The starting design was a 94-residue helical minibinder, modelled against an HTH APSES-type domain-containing protein from Rhizopus.

Target: MDLNHSRPSLNVVDWEHENTACYQIEARDICVSRRQDNDMVNCTKLLNLAGLSRTRREAILNDEGHRVVARVGSMALKGVWLPLDRAKYLAETYGLTDLLYPLLVNDPSNFLSSQSN

Starting design: NLSPEERRRYRNFFKRLARRVDDFFDRRRRRNGPPTDEEEMREQAIAFVLNRLIRAGSREDIRRLLRELFRKASPEQRRFIRRQLRELAREARQ

In silico complex, binder last:
């Protein structure tokens, strides 16, 4: 039985190219992912969720010192990945903390069984 | 609802479609440079629907998601996707 109100859905997907799994949350037709092996978060998608233009997103992301760019693989996983603490900062800055909370806590696995559906 | 075998077949089918669409987007970026904001939004919406198709659990969901996929795609993207669907369907019959 589905509840009447929706909660952000947390899933796990494999990223075969990188030999890791990712936590993934879907919101506003966007998937935001966090690698399990190093806790980096796809902040291109996070800033898309915030509604920023490509020019604004590039300016923000190019100013980050510890970034990794994924250029191959599925569209949901491509983008600029940042450390978890930088992702938390951006989420707070753009009002996404509550929306992305299950992805950004220390251990997202606590949300998988109660939020699969 | 789909049986486990049907679920596996559709998942594999839509994974192949998604890879072809991703390759199509990559080729256009290499040829034309970065997409405009409108183009990028459309590509992301298509990728989102394809991700949902890979996980779909019923024929009703698949039909709804396919309609959504075509509604979100540009005319060029629709022609490409339709061609890929035909090719993948032919391969699946073998």
């Amino acid at each position: 039985m589905d509840l009447n109100h929706s909660r952000p859905s947390l899933n796990v997907v494999d990223w075969e190219h990188e030999n890791t799994a990712c936590y993934q949350i879907e919101a506003r037709d966007i998937c935001v992912s966090r690698r399990q092996d190093n806790d980096m978060v796809n902040c291109t998608k996070l800033l898309n969720l915030a509604g920023l233009s490509r020019t604004r997103r590039e300016a923000i992301l190019n100013d980050e010192g510890h970034r990794v760019v994924a250029r191959v693989g599925s569209m949901a996983l491509k983008g600029v990945w940042l450390p978890l603490d930088r992702a938390k900062y951006l989420a707070e800055t753009y009002g996404l903390t509550d929306l992305l909370y299950p992805l950004l806590v220390n251990d997202p696995s606590n949300f998988l069984s109660s939020q699969s559906n | 609802n789909l049986s486990p075998e049907e679920r596996r077949r559709y998942r594999n089918f839509f994974k192949r479609l998604a890879r072809r669409v991703d390759d199509f987007f990559d080729r256009r970026r290499r040829r034309n440079g970065p997409p405009t904001d409108e183009e990028e939004m459309r590509e992301q919406a298509i990728a989102f629907v394809l991700n949902r198709l890979i996980r779909a659990g019923s024929r009703e969901d698949i039909r709804r998601l396919l309609r959504e996929l075509f509604r979100k795609a540009s005319p060029e993207q629709r022609r490409f996707i339709r061609r890929q669907l035909r090719e993948l369907a032919r391969e699946a019959r073998q």

On the binder's first helix, D22 and F25 rested against target S74 and M75, and D26 formed a salt bridge with target K78. The second helix supplied most of the interface. Its D37 and E40 faced target R54 and R57, its F48 lay across target E26, D29, I30 and C31, and its R52 and R55 paired with target E26.

All structures and outcomes here were computed from models of the interface, not measured. Each trial was compared with the reference, the best design up to that point.

## Trial 1: P35W and Q44Y

With P35W and Q44Y, the design ranked worse. The backbone of binder P35, in a loop, had hydrogen-bonded to target R54, and Q44 on the second helix to target N48. The aromatic replacements may have been too bulky, but the variant could not be placed reliably on the target.

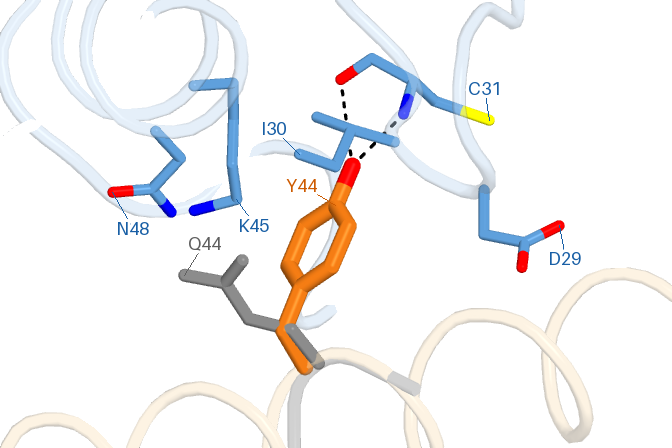
Q44Y near target I30, K45 and N48, with the old side chain gray, the new one orange and target residues blue. Throughout, dashed lines are the polar contacts of just the one model drawn; the text goes by what most predictions agree on, which may be fewer bonds.

## Trial 2: F48V

F48V raised predicted affinity greatly and became the reference. Valine kept the ring's contacts with target E26, D29 and I30, though not C31. Binder Q44 now reached target I30, and A45 reached target D29, suggesting that the smaller hydrophobic group let the second helix settle closer.

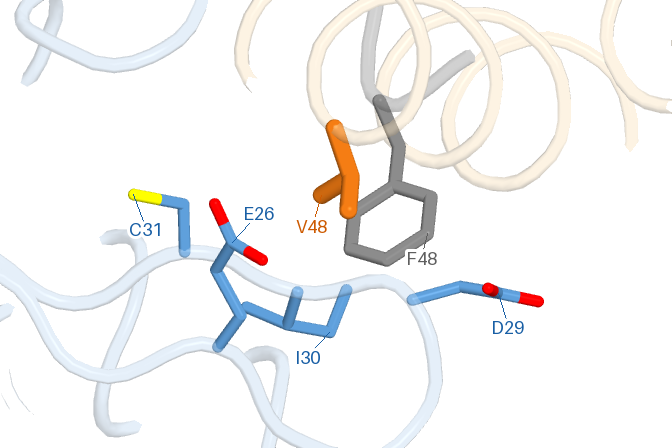
F48V beside target E26, D29, I30 and C31.

## Trial 3: E43Q and A47I

E43Q and A47I together were predicted to strengthen binding, and both were carried forward. On the second helix, E43 had only grazed target M75, whereas glutamine lay against it. Isoleucine kept alanine's contact with M75 and extended to target A76. Fuller coverage of this nonpolar patch probably helped, though the credit could not be divided.

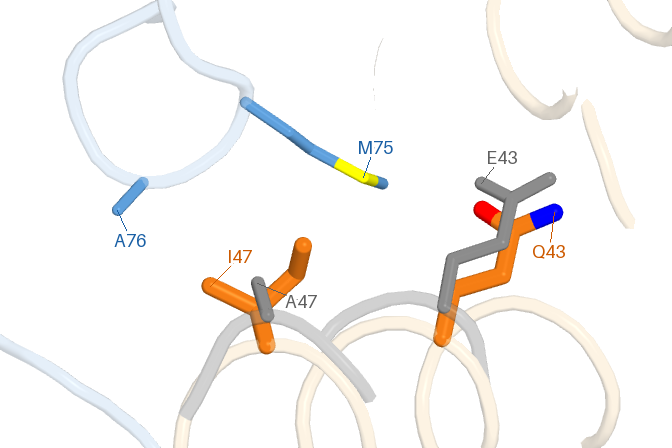
E43Q and A47I beside target M75 and A76.

## Trial 4: D26N and R52Y

D26N with R52Y gave a poorer predicted binder. The salt bridge from binder position 26 to target K78 became a hydrogen bond, and that from position 52 to target E26 became simple packing. Binder N51 gained a hydrogen bond to target E26, which apparently did not make up for the missing charge pairs. Contacts from binder Q44 to target K45 and from I47 to target A76 also disappeared.

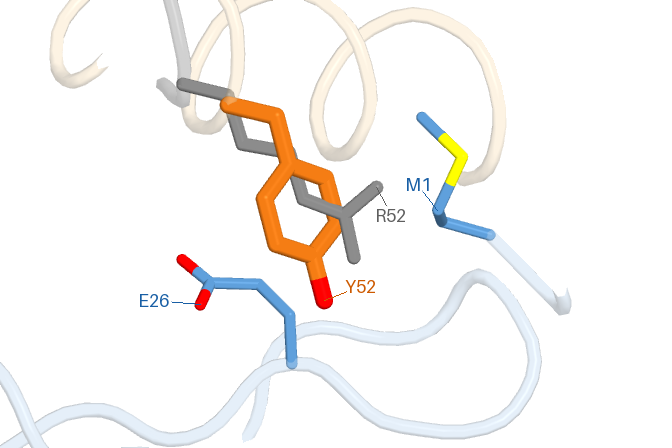
R52Y with target M1 and E26.

## Trial 5: A45K

Predicted affinity fell with A45K. A lysine beside target D29 might have been expected to form a salt bridge, but it merely rested there, as alanine had. The contacts did not explain the decline, although this spot on the second helix may have had little room.

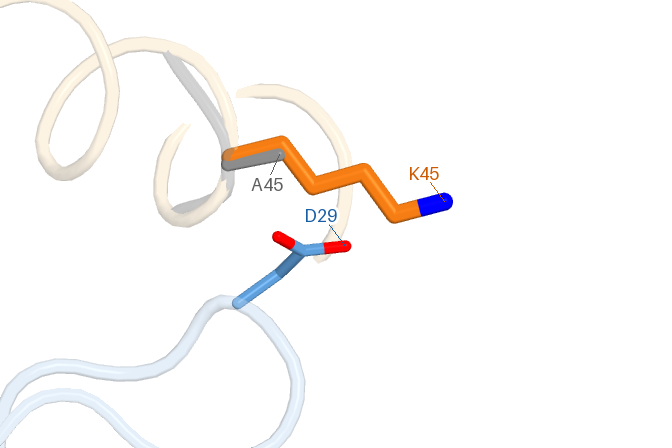
A45K beside target D29.

## Trial 6: D26P and M41V

The combination of D26P and M41V ranked far worse. Proline gave up the salt bridge to target K78 and, lacking a backbone NH, may have distorted the first helix. On the second helix, the shorter valine failed to maintain methionine's contact with target I30.

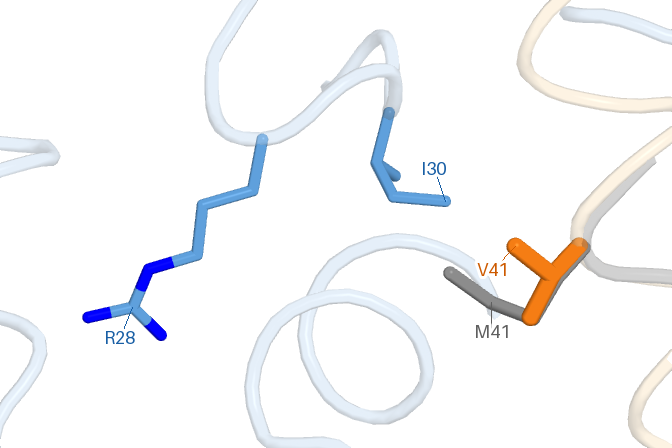
M41V near target R28 and I30.

## Trial 7: Q43M and A45V

Q43M and A45V were predicted to weaken binding considerably. The new side chains still met target M75 and D29, respectively, but binder I47 lost target A76, and K72 on the third helix lost its salt bridge to target D29. Added bulk at position 45 may have shifted the binder, consistent with A45K, though Q43M could also have contributed.

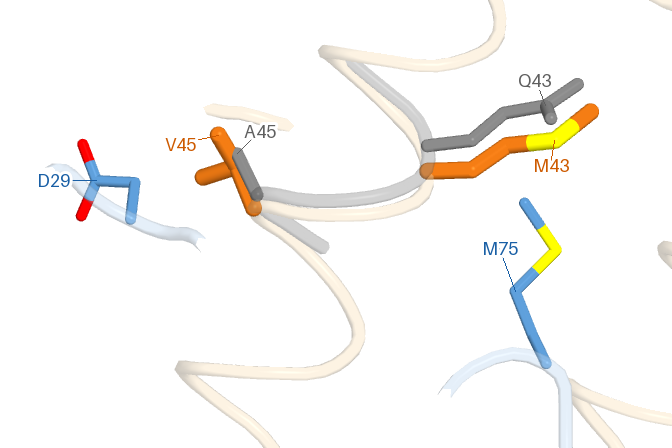
Q43M and A45V with target M75 and D29.

## Trial 8: D22L and E40N

D22L paired with E40N made a much poorer predicted binder, with no dependable placement on the target. In the reference, binder D22 lay against target S74 and M75 and hydrogen-bonded to the M75 backbone, while E40 hydrogen-bonded to target N48 and paired with R57. Leucine's side chain cannot hydrogen-bond and asparagine has no charge, so either change could have mattered.

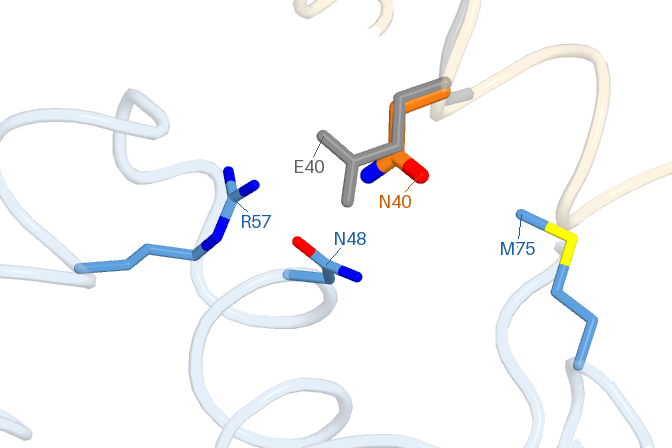
E40N laid onto the earlier design's pose, near target N48, R57 and M75.

## Trial 9: E40L and R55S

With E40L and R55S, predicted affinity dropped sharply, and the binding mode was uncertain. Binder R55 had touched target N11 and paired with target E26, while E40 had paired with target R57. Neutral replacements could sustain neither salt bridge, which plausibly loosened both ends of the second helix.

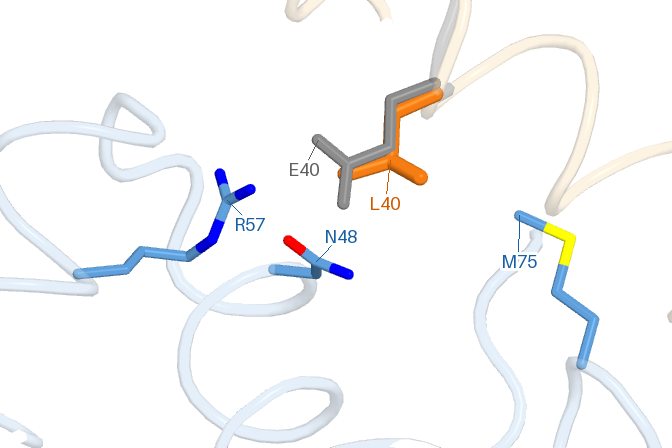
E40L superimposed on the earlier design's pose, with target N48, R57 and M75.

## Trial 10: D22P

D22P alone ranked far worse and yielded no trustworthy model of the complex. Proline removed the side chain that had hydrogen-bonded to the backbone of target M75. It may also have bent the first helix, so the result did not isolate the value of that bond.

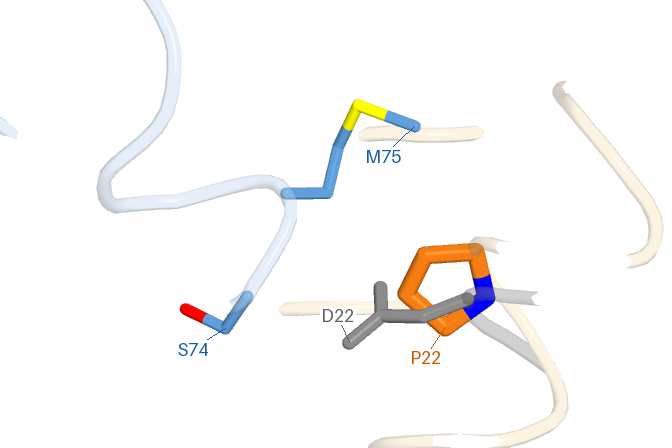
D22P beside target S74 and M75.

## Trial 11: D22E and V48A

D22E and V48A lowered predicted affinity. Glutamate preserved the aspartate's contacts and added a hydrogen bond to target S74. Alanine, however, lost target I30 and C31, both of which valine touched in this reference. Binder Q44 gained target M75, but E40 lost its hydrogen bond to target N48, I47 its contact with target A76, and R55 its salt bridge to target E26. An underfilled site at position 48 was a plausible cause, though V48A was not tested alone.

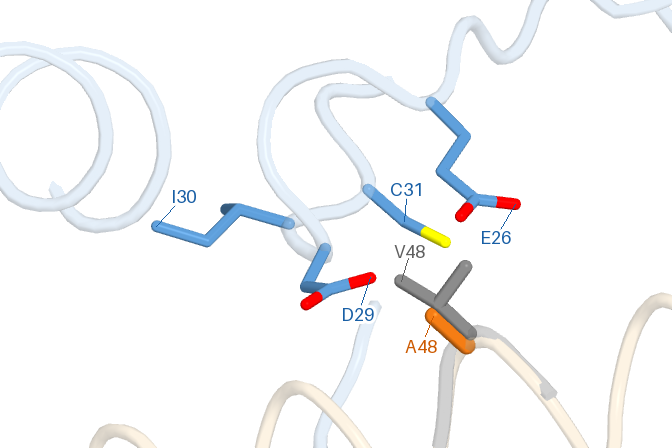
V48A beside target E26, D29, I30 and C31.

## Trial 12: K72P

K72P was predicted to weaken binding. The third helix lost its salt bridge to target D29, and binder I47 slipped off target A76. The missing charge, a disturbed helix or both could have been responsible.

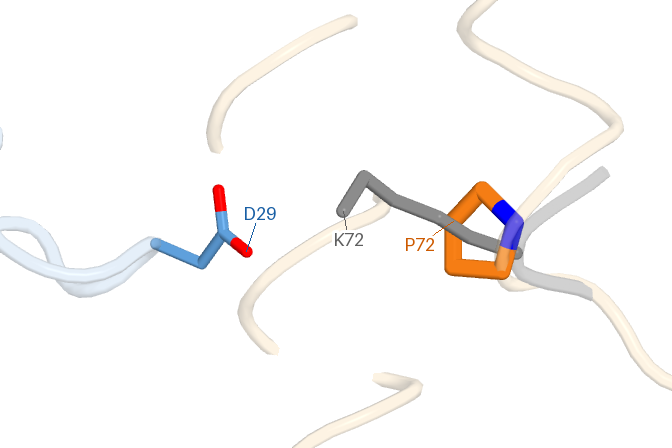
K72P near target D29.

## Trial 13: D26E and K72D

The design carrying D26E and K72D ranked much worse. Although glutamate kept the charge at binder position 26, it scarcely met target K78, suggesting that side-chain length mattered. Aspartate at position 72 gave up the salt bridge to target D29 and may have been repelled by it. Binder Q44 also lost touch with target K45.

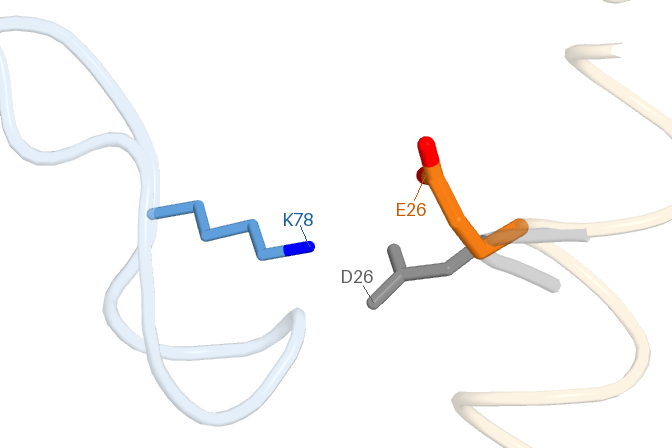
D26E near target K78.

## Trial 14: V48E and R55M

Predicted affinity fell steeply with V48E and R55M, and the model could not position the binder with confidence. Glutamate put a negative charge where valine had met the acidic target residues E26 and D29, while methionine removed a positive partner of target E26. Both changes probably suited this acidic surface poorly.

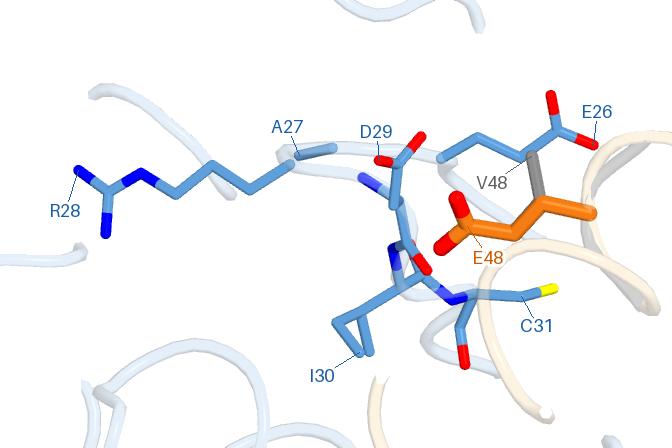
V48E laid onto the earlier design's pose, beside target E26, D29, I30 and C31.

## Trial 15: Q44N

Q44N gave a better predicted binder and became the reference. Glutamine had rested against target I30 and K45. Asparagine, one methylene shorter, kept the I30 contact and hydrogen-bonded to K45, presumably because its amide was better placed.

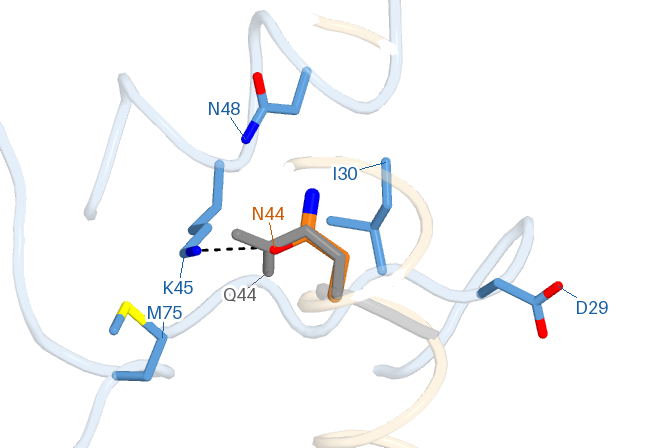
Q44N among target D29, I30, K45, N48 and M75.

## Trial 16: D22T

D22T ranked far worse. Threonine only brushed target G73 and M75, losing the S74 contact and the hydrogen bond to the M75 backbone, and binder I47 lost target A76. Glutamate had preserved the local contacts, so this loop seemed to favor a carboxylate over a short, branched side chain.

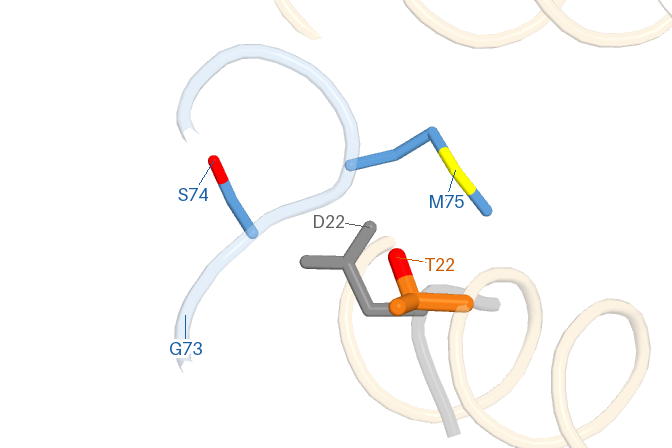
D22T near target G73, S74 and M75.

## Trial 17: E40Q and K72R

E40Q and K72R together cut predicted affinity heavily and left the binder's placement in doubt. Binder E40 had hydrogen-bonded to target N48 and paired with target R54 and R57, while K72 had paired with target D29. Since arginine kept its charge and glutamine did not, E40Q was the likelier cause. However, every substitution at position 40 had come with a second change.

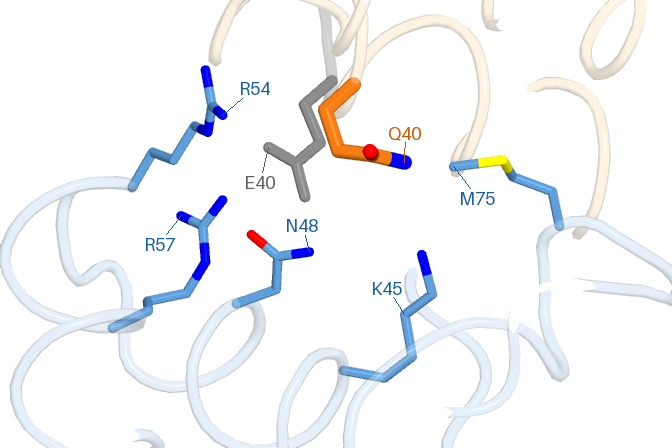
E40Q among target K45, N48, R54, R57 and M75.

## Trial 18: R55H

R55H was a far poorer predicted binder. Histidine, shorter and mostly uncharged, lost the contact with target N11 and the salt bridge to target E26, and just grazed target V13. A new contact between binder P35 and target R54 did not compensate. Consistent with the serine and methionine variants, this position appeared to need arginine's reach and charge.

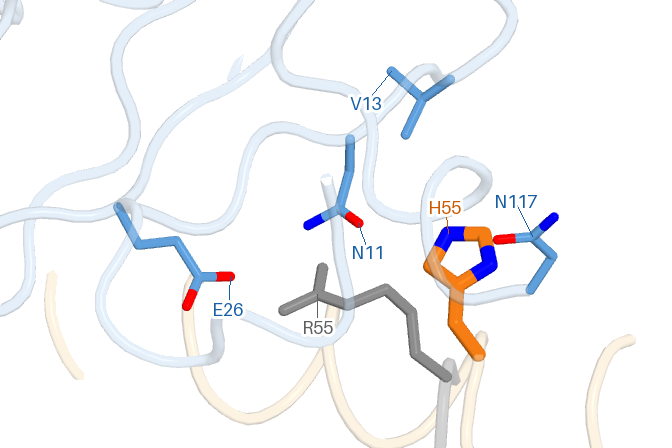
R55H near target N11, V13 and E26.

## What the predictions favor

The best design came from trial 15 and carried E43Q, Q44N, A47I and F48V. It ranked far better than the start, and its interface was predicted with confidence.

Final design: NLSPEERRRYRNFFKRLARRVDDFFDRRRRRNGPPTDEEEMRQNAIIVVLNRLIRAGSREDIRRLLRELFRKASPEQRRFIRRQLRELAREARQ

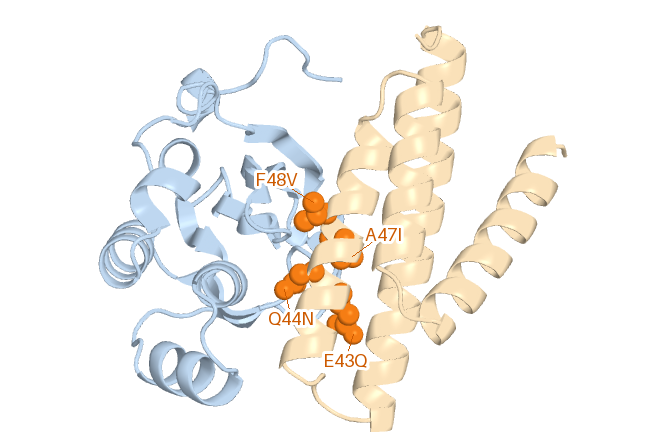
The final complex, with the target pale blue, the binder pale orange and side chains that differ from the start as orange spheres.

At the center of the interface, the predictions favored closely fitted side chains on the second helix: valine at position 48 against target I30 and C31, alanine at 45 against target D29, and asparagine at 44 to hydrogen-bond with target K45. Isoleucine at 47 covered target M75 and A76 and was favored together with glutamine at 43.

Around this center, they favored complementary charges. Binder D37 and E40 served target R54 and R57, D26 served target K78, R52 and R55 served target E26, and K72 served target D29. Binder position 22 appeared to need a carboxylate for the backbone of target M75. Designs ranked worse when they neutralized or reversed charges at the tested positions, put proline in a helix, enlarged position 45, or made position 48 bulky, very small or acidic, although many of these changes were tested only in pairs.